A lone methionine sits between a glycine-rich turn and a strongly acidic helical surface in this site on the bacterial nucleoid-associated protein DCR97_07905. Here we compare variants of a nanobody directed at that surface. Every structure and outcome below is computed, and none rests on a binding measurement.

Target sequence: MPKGFGQILNQAKKMQERMQKLQEEMGEKTVEAQSGGGMVTCVVNGKQEIVSLSISNEVWEERDKELIEDLIIAAINEGLNKSKDLFQDELSKITGGMQLPFGL

Starting nanobody: QGQLVESGGGLVQPGGSLRLSCADAGSTFSTSWMGWYRQAPGKERELVARINPEGKPKYADFVKGRFTISRDNAKSTLYLQMNSLKPEDTAMYYCAKIDVAASSGEWGYWGQGTRVTVSA

Predicted structure:
């Protein structure tokens, strides 16, 4: 039996276990994003779930539904991008910088 | 101060017309919400009209039908065509820019204003 075969299987198993643990842990980590210079703030966890959304009284009092919607979308999209970056950064520590072909 | 410059104000008789312009020296005009606000002596500043990046306008109730807001993204310029002017339209008119993508700072920028006086 090739001497390296068992080591390759053990490395794959360890990587699978570390990735599962990472996915579970990412739900506990958060990022914050803002739009309109802080008029809308959102918090997104590492699993790309929106945790909170805050609309400032200043923009709320403008009473402009479409402006507020535009600010919300901008904050959420930025938060989702930061969440992807957070996950990729943590994943790279597990893979030694190797980019995974699936689940990106 | 250096990003928004209003012009086109002046003295006009009731029923007259003026066209206000606002030049934006900044780089985010085409993706920003733009608006006109006014402040009469002794009164609070109030919205006159707002226009989104795609050119869809919204007007305050008191100006509907008399004023037209427009934008030229290629020239980074905002306009307000004011027709059928009344003495109560006398105010300082301010251009405002709301940069939706800005992650810090105030929600918008103001020009220094242009004066409109409507009197017989």
């Amino acid at each position: 039996m090739p001497k390296g075969f068992g080591q390759i299987l053990n490395q794959a198993k360890k990587m699978q276990e570390r990735m599962q643990k990472l996915q579970e842990e990412m739900g506990e980590k958060t990022v914050e994003a803002q739009s309109g210079g802080g008029m809308v703030t959102c918090v997104v966890n590492g699993k790309q779930e929106i945790v909170s959304l805050s609309i400032s009284n200043e923009v709320w009092e403008e009473r402009d539904k479409e402006l507020i919607e535009d600010l919300i979308i901008a904050a959420i999209n930025e938060g989702l991008n930061k969440s992807k970056d957070l996950f990729q950064d943590e994943l790279s520590k597990i893979t030694g910088g190797m980019q995974l072909p699936f689940g990106l | 101060q250096g990003q928004l410059v209003e012009s086109g104000g002046g003295l006009v008789q009731p029923g007259g017309s003026l066209r206000l312009s606002c030049a934006d020296a900044g780089s985010t005009f085409s993706t920003s919400w733009m608006g006109w606000y006014r402040q009469a002596p002794g009164k609070e500043r109030e919205l006159v009209a707002r226009i989104n990046p795609e050119g869809k306008p919204k007007y305050a109730d008191f100006v509907k039908g008399r004023f037209t807001i427009s934008r030229d993204n290629a020239k980074s310029t905002l306009y307000l065509q004011m027709n059928s002017l009344k003495p109560e339209d006398t105010a300082m008119y301010y251009c405002a820019k709301i940069d939706v993508a800005a992650s810090s700072g105030e929600w918008g920028y103001w020009g220094q204003g242009t004066r409109v006086t409507v009197s017989a």

Numbering runs sequentially along each chain, with no antibody scheme. At the start, binder Arg50, Lys56 and Lys58 in CDR2 form salt bridges across target Glu62, Asp64 and Glu66, while CDR3 reaches target Met39 and the turn at Gly36 and Gly37. Each variant is compared with the parent sequence, the best nanobody so far.

## Position 56

What does Lys56Asn do in CDR2?

Prediction: The variant ranks lower and is dropped. Lys56 lies against target Glu66 and forms a salt bridge with it, which a shorter, neutral asparagine cannot do. That loss is a plausible cause, but the variant cannot be placed reliably on the target.

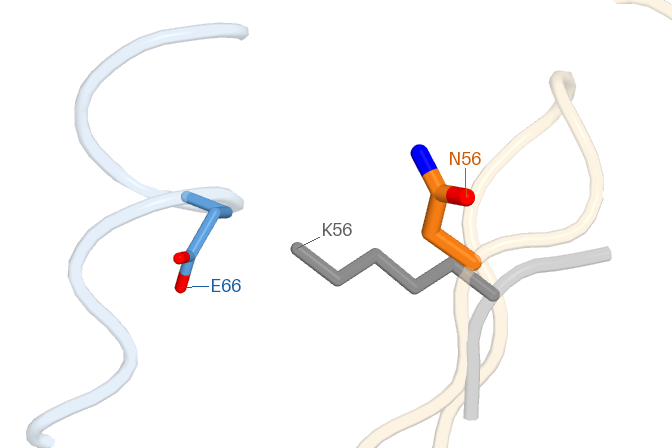
Lys56Asn beside target Glu66, with the old side chain in gray, the new one in orange and the target in blue. These views use one predicted model apiece and draw its polar contacts as dashes; the text goes by what most predictions agree on, which may be fewer bonds.

## Position 98

Does Ile98Leu, a change of branching in CDR3, matter?

Prediction: It ranks about the same, so Ile98 stays. Isoleucine rests against target Leu67, whereas leucine only grazes it, and binder framework residue Tyr37 loses its hydrogen bond to target Glu62. Neither loss appears costly here.

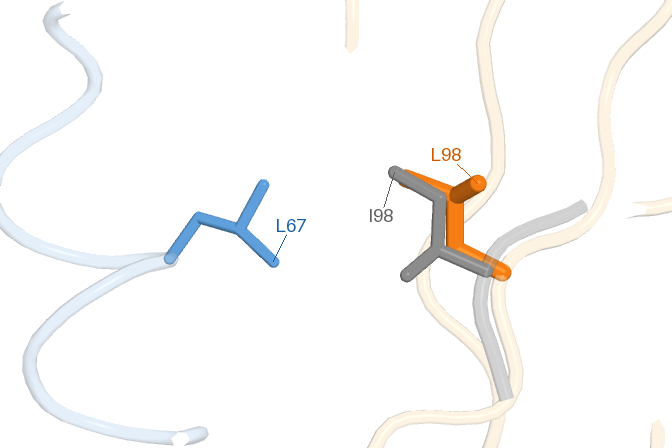
Ile98Leu beside target Leu67.

## Position 103

How does Ser103Thr fare in CDR3?

Prediction: The modelled interaction is essentially unchanged, and Ser103 remains. Serine brushes target Gln34, Gly37 and Gly38, and threonine brushes only Gly37. The added methyl group seems to have little to engage.

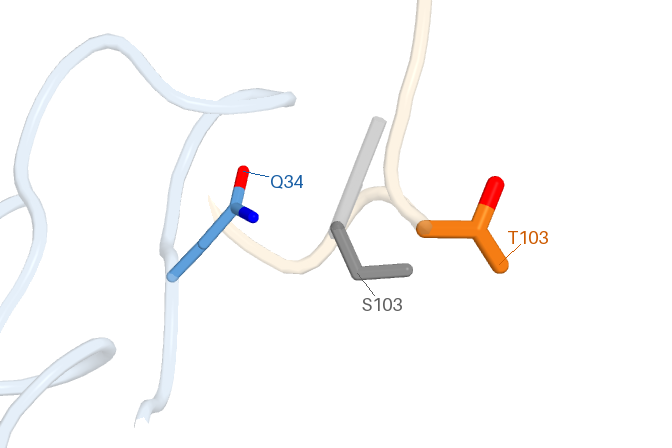
Ser103Thr near target Gln34.

## Position 33

What happens when Trp33Tyr changes the aromatic ring in CDR1?

Prediction: The variant is a better predicted binder and becomes the parent sequence. Like tryptophan, tyrosine lies against target Glu66, Leu67 and Asp70 and hydrogen-bonds to Asp70. It also forms a hydrogen bond to the Glu66 backbone, which may account for the gain.

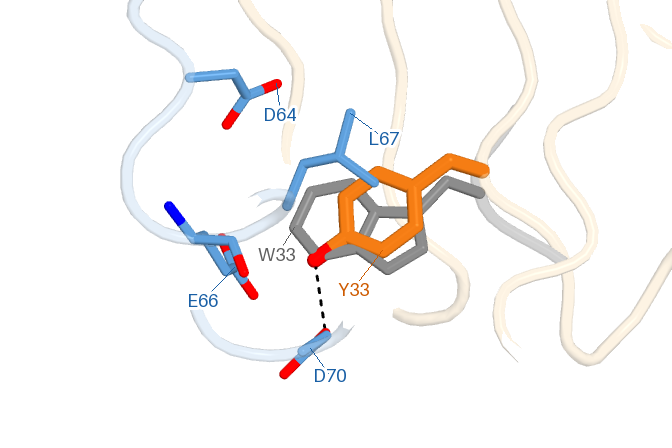
Trp33Tyr among target Asp64, Glu66, Leu67 and Asp70.

## Position 108

What comes of Gly108Arg in CDR3?

Prediction: The modelled interaction gets stronger, and Arg108 is carried forward. Glycine has no lasting contact, but arginine forms a salt bridge with target Glu62, a natural fit for this acidic surface. Nearby, binder Trp107 picks up contact with target Val59, while binder Ile98 loses contact with target Met39.

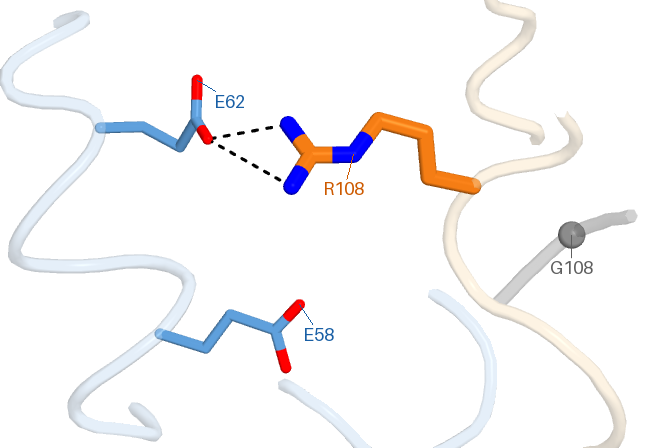
Gly108Arg with target Glu58 and Glu62.

## Position 102

How does CDR3 respond to Ala102Pro?

Prediction: The substitution is predicted to be tolerated, without a gain, so the parent sequence stands. The alanine backbone hydrogen-bonds to target Gly36 and Gly37. Proline, which has no backbone NH, instead rests on target Ala74 and Glu78. Binder Tyr33 and Val100 also lose hydrogen bonds to the target backbone, so gains and losses may cancel.

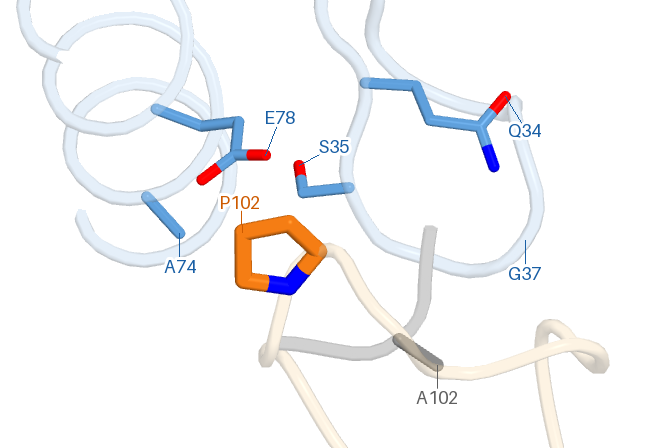
Ala102Pro with target Gln34, Ser35, Gly37, Ala74 and Glu78.

## Positions 50, 58 and 107

What does Arg50Tyr/Lys58Ile/Trp107Asn do across CDR2 and CDR3?

Prediction: It ranks far lower and is discarded. In the parent sequence, Arg50 pairs with target Glu62 and Asp64, Lys58 contacts target Arg63 and Asp64, and Trp107 covers target Met39, Glu58, Val59 and Glu62. The variant has no trustworthy modelled arrangement. Removing positive charge and a broad ring probably hurts, though no single substitution can be blamed.

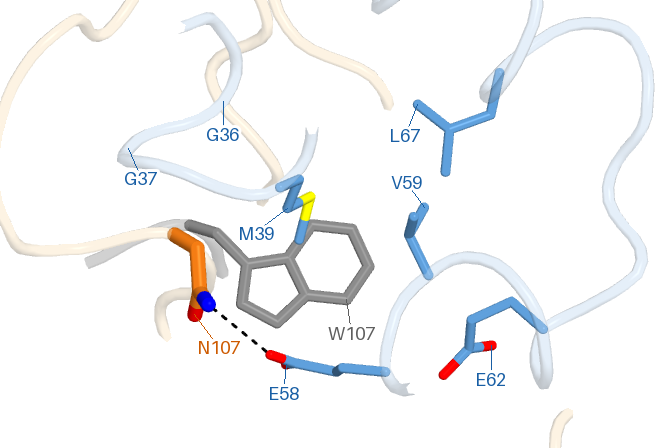
Trp107Asn with target residues including Met39, Glu58, Val59 and Glu62.

## Positions 101, 102 and 104

Where does the CDR3 combination Ala101Ser/Ala102Pro/Ser104Ala land?

Prediction: It outperforms the parent sequence in silico and replaces it. Ser101 makes a backbone hydrogen bond to target Gly36, where Ala101 had no stable contact, while binder positions 100 and 102 give up their bonds to the turn. Pro102 meets target Ala74 and Glu78. Ala104 settles against Gly36, as does binder Trp107, whereas Ser104 only skimmed target Gly37.

Since Ala102Pro alone makes no difference, the gain seems to need at least one of its companions, perhaps to reseat the loop.

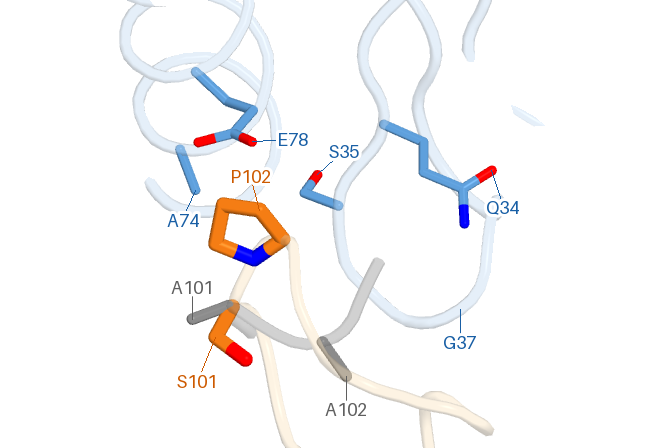
Ala102Pro and Ala101Ser with target Gln34, Ser35, Gly37, Ala74 and Glu78.

## Position 33 again

With CDR3 altered, what does the reversal Tyr33Trp do?

Prediction: The two rank about level, and Tyr33 stays. Tryptophan trades the hydrogen bond to target Glu66's backbone for packing against that residue, and keeps the contacts with target Leu67 and Asp70. Tyrosine's earlier advantage may therefore depend on the surrounding sequence.

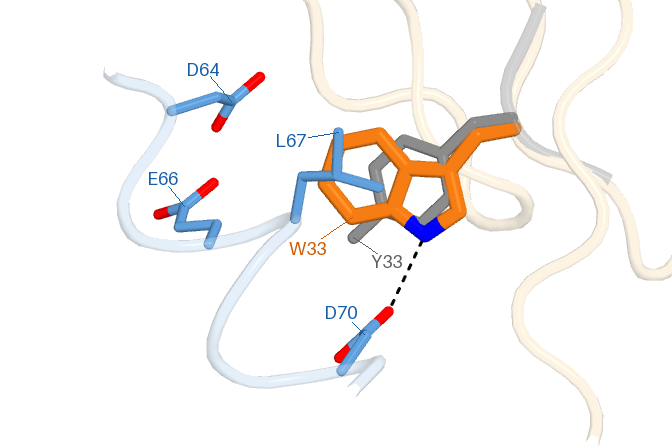
Tyr33Trp among target Asp64, Glu66, Leu67 and Asp70.

## Positions 103, 104 and 106

What is the effect of Ser103Gly/Ala104Ser/Glu106Asn in CDR3?

Prediction: The variant is a poorer predicted binder and is set aside. Ala104's packing on target Gly36 gives way to glancing serine contacts with target Gln34 and Gly37. Gly103 hardly reaches the target, and position 106 skims the turn as before. The lost packing is a candidate cause, though the substitutions are not separated.

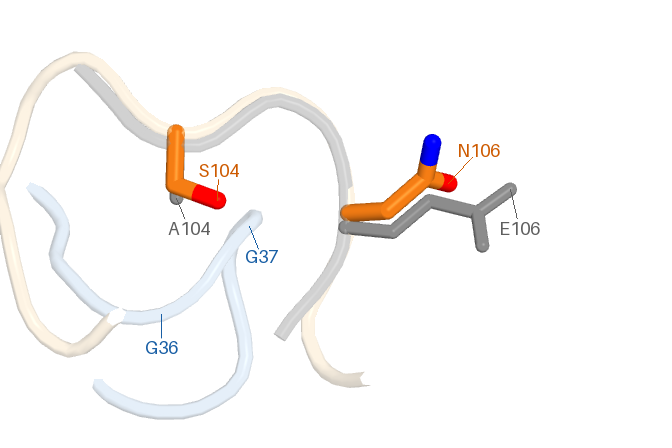
Ala104Ser and Glu106Asn beside target Gly36 and Gly37.

## Position 101

Does Ser101Arg, another positive charge in CDR3, change anything?

Prediction: The ranking holds steady, and Ser101 is retained. Both residues hydrogen-bond to target Gly36 through the backbone, which probably explains why the side chain matters little in this comparison.

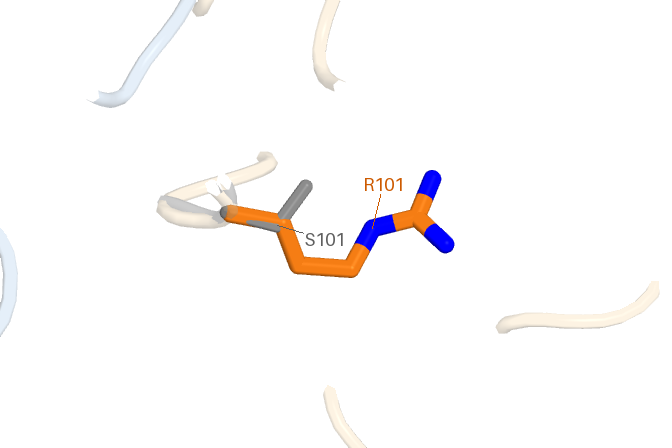
Ser101Arg, with no target residue close enough to be drawn.

## Positions 103, 104 and 106 again

How does Ser103Arg/Ala104Ser/Glu106Asn compare?

Prediction: It underperforms in silico and is not kept. Arg103, like serine, finds no stable partner, and Asn106 stays at the fringe. Position 104 again loses its packing on target Gly36, and binder Pro102 loses target Ala74. With either glycine or arginine at 103 the rank falls, which casts suspicion on the shared Ala104Ser/Glu106Asn pair.

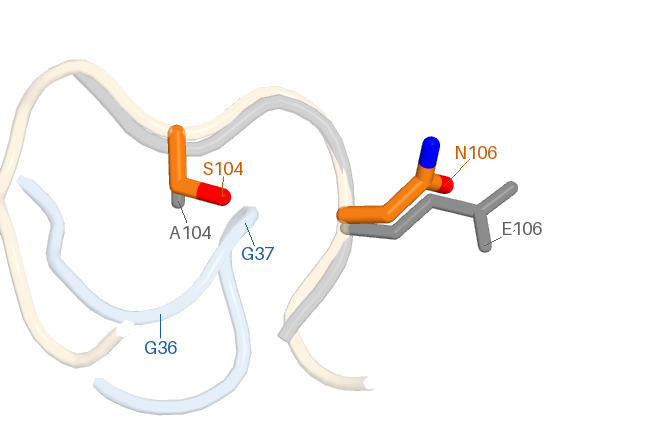
Ala104Ser and Glu106Asn near target Gly36 and Gly37.

## Position 105

What if Gly105Pro restricts the CDR3 backbone?

Prediction: The variant is a comparable predicted binder, so Gly105 stays. Either residue only brushes target Gly37, and binder Tyr33 gains packing on target Glu66 to no evident benefit. Glycine's flexibility seems dispensable here.

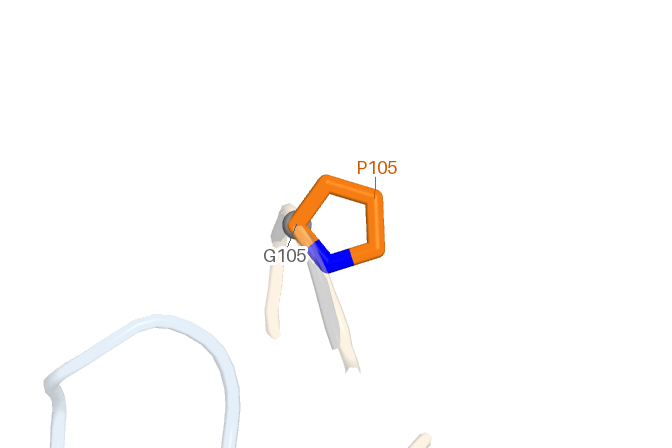
Gly105Pro, with no target residue near enough to be drawn.

## Positions 102, 104 and 106

What follows from Pro102Leu/Ala104Asn/Glu106Thr in CDR3?

Prediction: The modelled interaction gets much weaker, and the parent sequence stands. Leu102 and binder Val100 recover backbone hydrogen bonds to the target's turn, but binder Ser101 loses its own. Proline's contacts with target Ala74 and Glu78 disappear, Asn104 no longer rests on target Gly36, and Thr106 has no persistent contact. The recovered bonds apparently cannot make up for these changes.

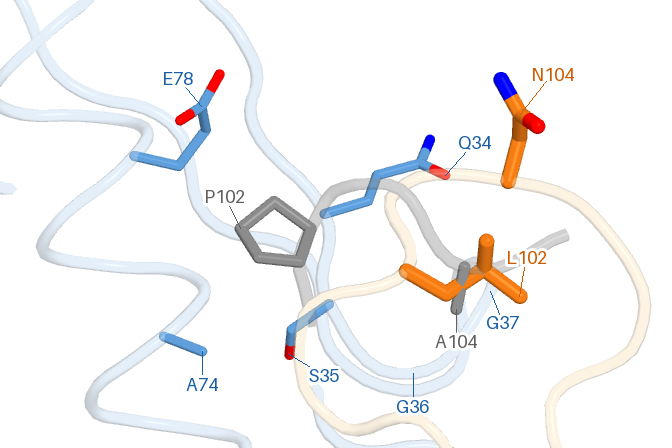
Pro102Leu and Ala104Asn with target residues including Gly36, Gly37, Ala74 and Glu78.

## Positions 58, 101 and 108

How does Lys58Tyr/Ser101Tyr/Arg108Lys fare across CDR2 and CDR3?

Prediction: The combination is predicted to be very damaging and is dropped. Arg108 by now forms salt bridges with target Glu58 and Glu62, and lysine keeps only the one to Glu62. Tyr58 adds contact with target Arg63 while staying against Asp64, and Tyr101 preserves the backbone bond to target Gly36. Elsewhere, binder Pro102 loses target Ala74 and binder Ala104 loses Gly36. Reduced charge pairing and a shifted loop could both contribute.

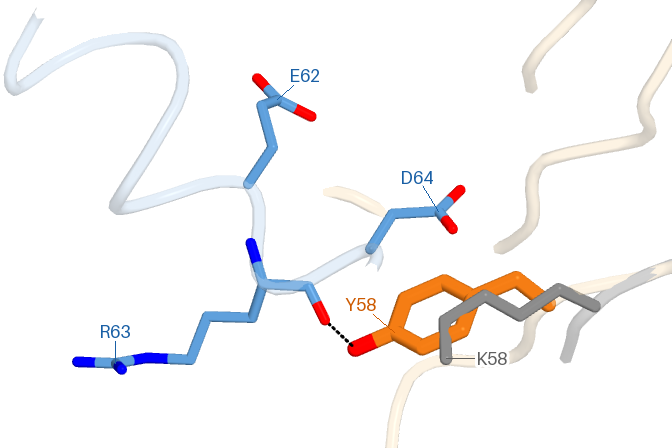
Lys58Tyr beside target Glu62, Arg63 and Asp64.

## Positions 100, 102 and 107

What does Val100His/Pro102Phe/Trp107Asn do to CDR3?

Prediction: The variant ranks far below the parent sequence, which is kept. Asn107 still touches target Met39 and hydrogen-bonds to target Glu58, but lacks tryptophan's reach over Val59 and Glu62. Phe102 leaves target Ala74 and Glu78 and bonds to the turn. His100 keeps valine's contact with target Leu71 and adds Asp70 and Gly36, while binder Ser101 and Ala104 lose their hold on Gly36. Lost packing is a likely cause, with each substitution's share unknown.

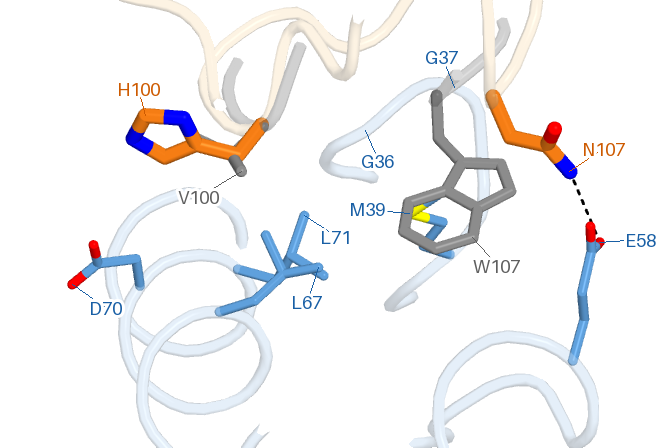
Trp107Asn and Val100His with target residues including Gly36, Met39, Glu58, Asp70 and Leu71.

## Position 58

Does Lys58Arg in CDR2 shift the balance?

Prediction: It performs about equally in silico, and Lys58 remains. Lysine now simply lies against target Asp64. Arginine adds a salt bridge there and a hydrogen bond to target Arg63's backbone, but binder Arg50 loses contact with target Leu67, possibly offsetting the benefit.

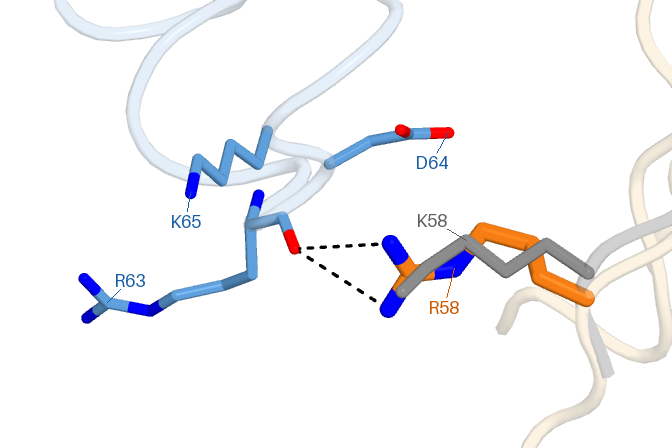
Lys58Arg beside target Arg63, Asp64 and Lys65.

## The top-ranked design

The best design carries Trp33Tyr/Ala101Ser/Ala102Pro/Ser104Ala/Gly108Arg. It ranks far higher than the starting nanobody, and its interface is predicted with moderate confidence.

Final sequence: QGQLVESGGGLVQPGGSLRLSCADAGSTFSTSYMGWYRQAPGKERELVARINPEGKPKYADFVKGRFTISRDNAKSTLYLQMNSLKPEDTAMYYCAKIDVSPSAGEWRYWGQGTRVTVSA

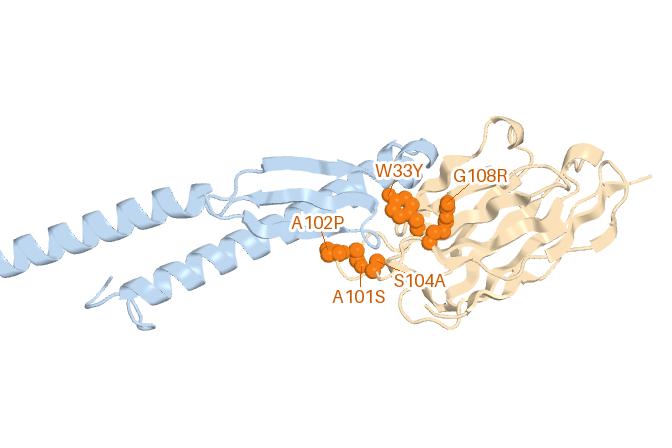
The whole final complex, with the target in pale blue, the binder in pale orange and side chains that differ from the start as orange spheres.

## What this target wants

The predictions favor long, positively charged side chains placed where they reach the target's acids: binder Arg50 at target Glu62 and Asp64, Lys56 at target Glu66, and Arg108 at target Glu58 and Glu62. Lysine and arginine serve about equally at binder position 58, while extra charge at 101 brings no gain.

They also favor aromatic cover on the helices. That means tyrosine or tryptophan at binder position 33, over target Leu67 and Asp70, and tryptophan at 107, reaching from target Met39 to Glu62. Near the glycine-rich turn, the preferred binder combination is Ser101, Pro102 and Ala104, which supplies a backbone hydrogen bond and compact nonpolar packing. Binder positions 98, 103 and 105 allow some variation.

The predictions argue against replacing Lys56 with a short neutral residue. They also disfavor combinations that strip positive charge from CDR2, shrink Trp107, put a bulky residue in place of Pro102, or make position 104 polar while replacing Glu106, although those warnings rest on substitutions tested only in groups.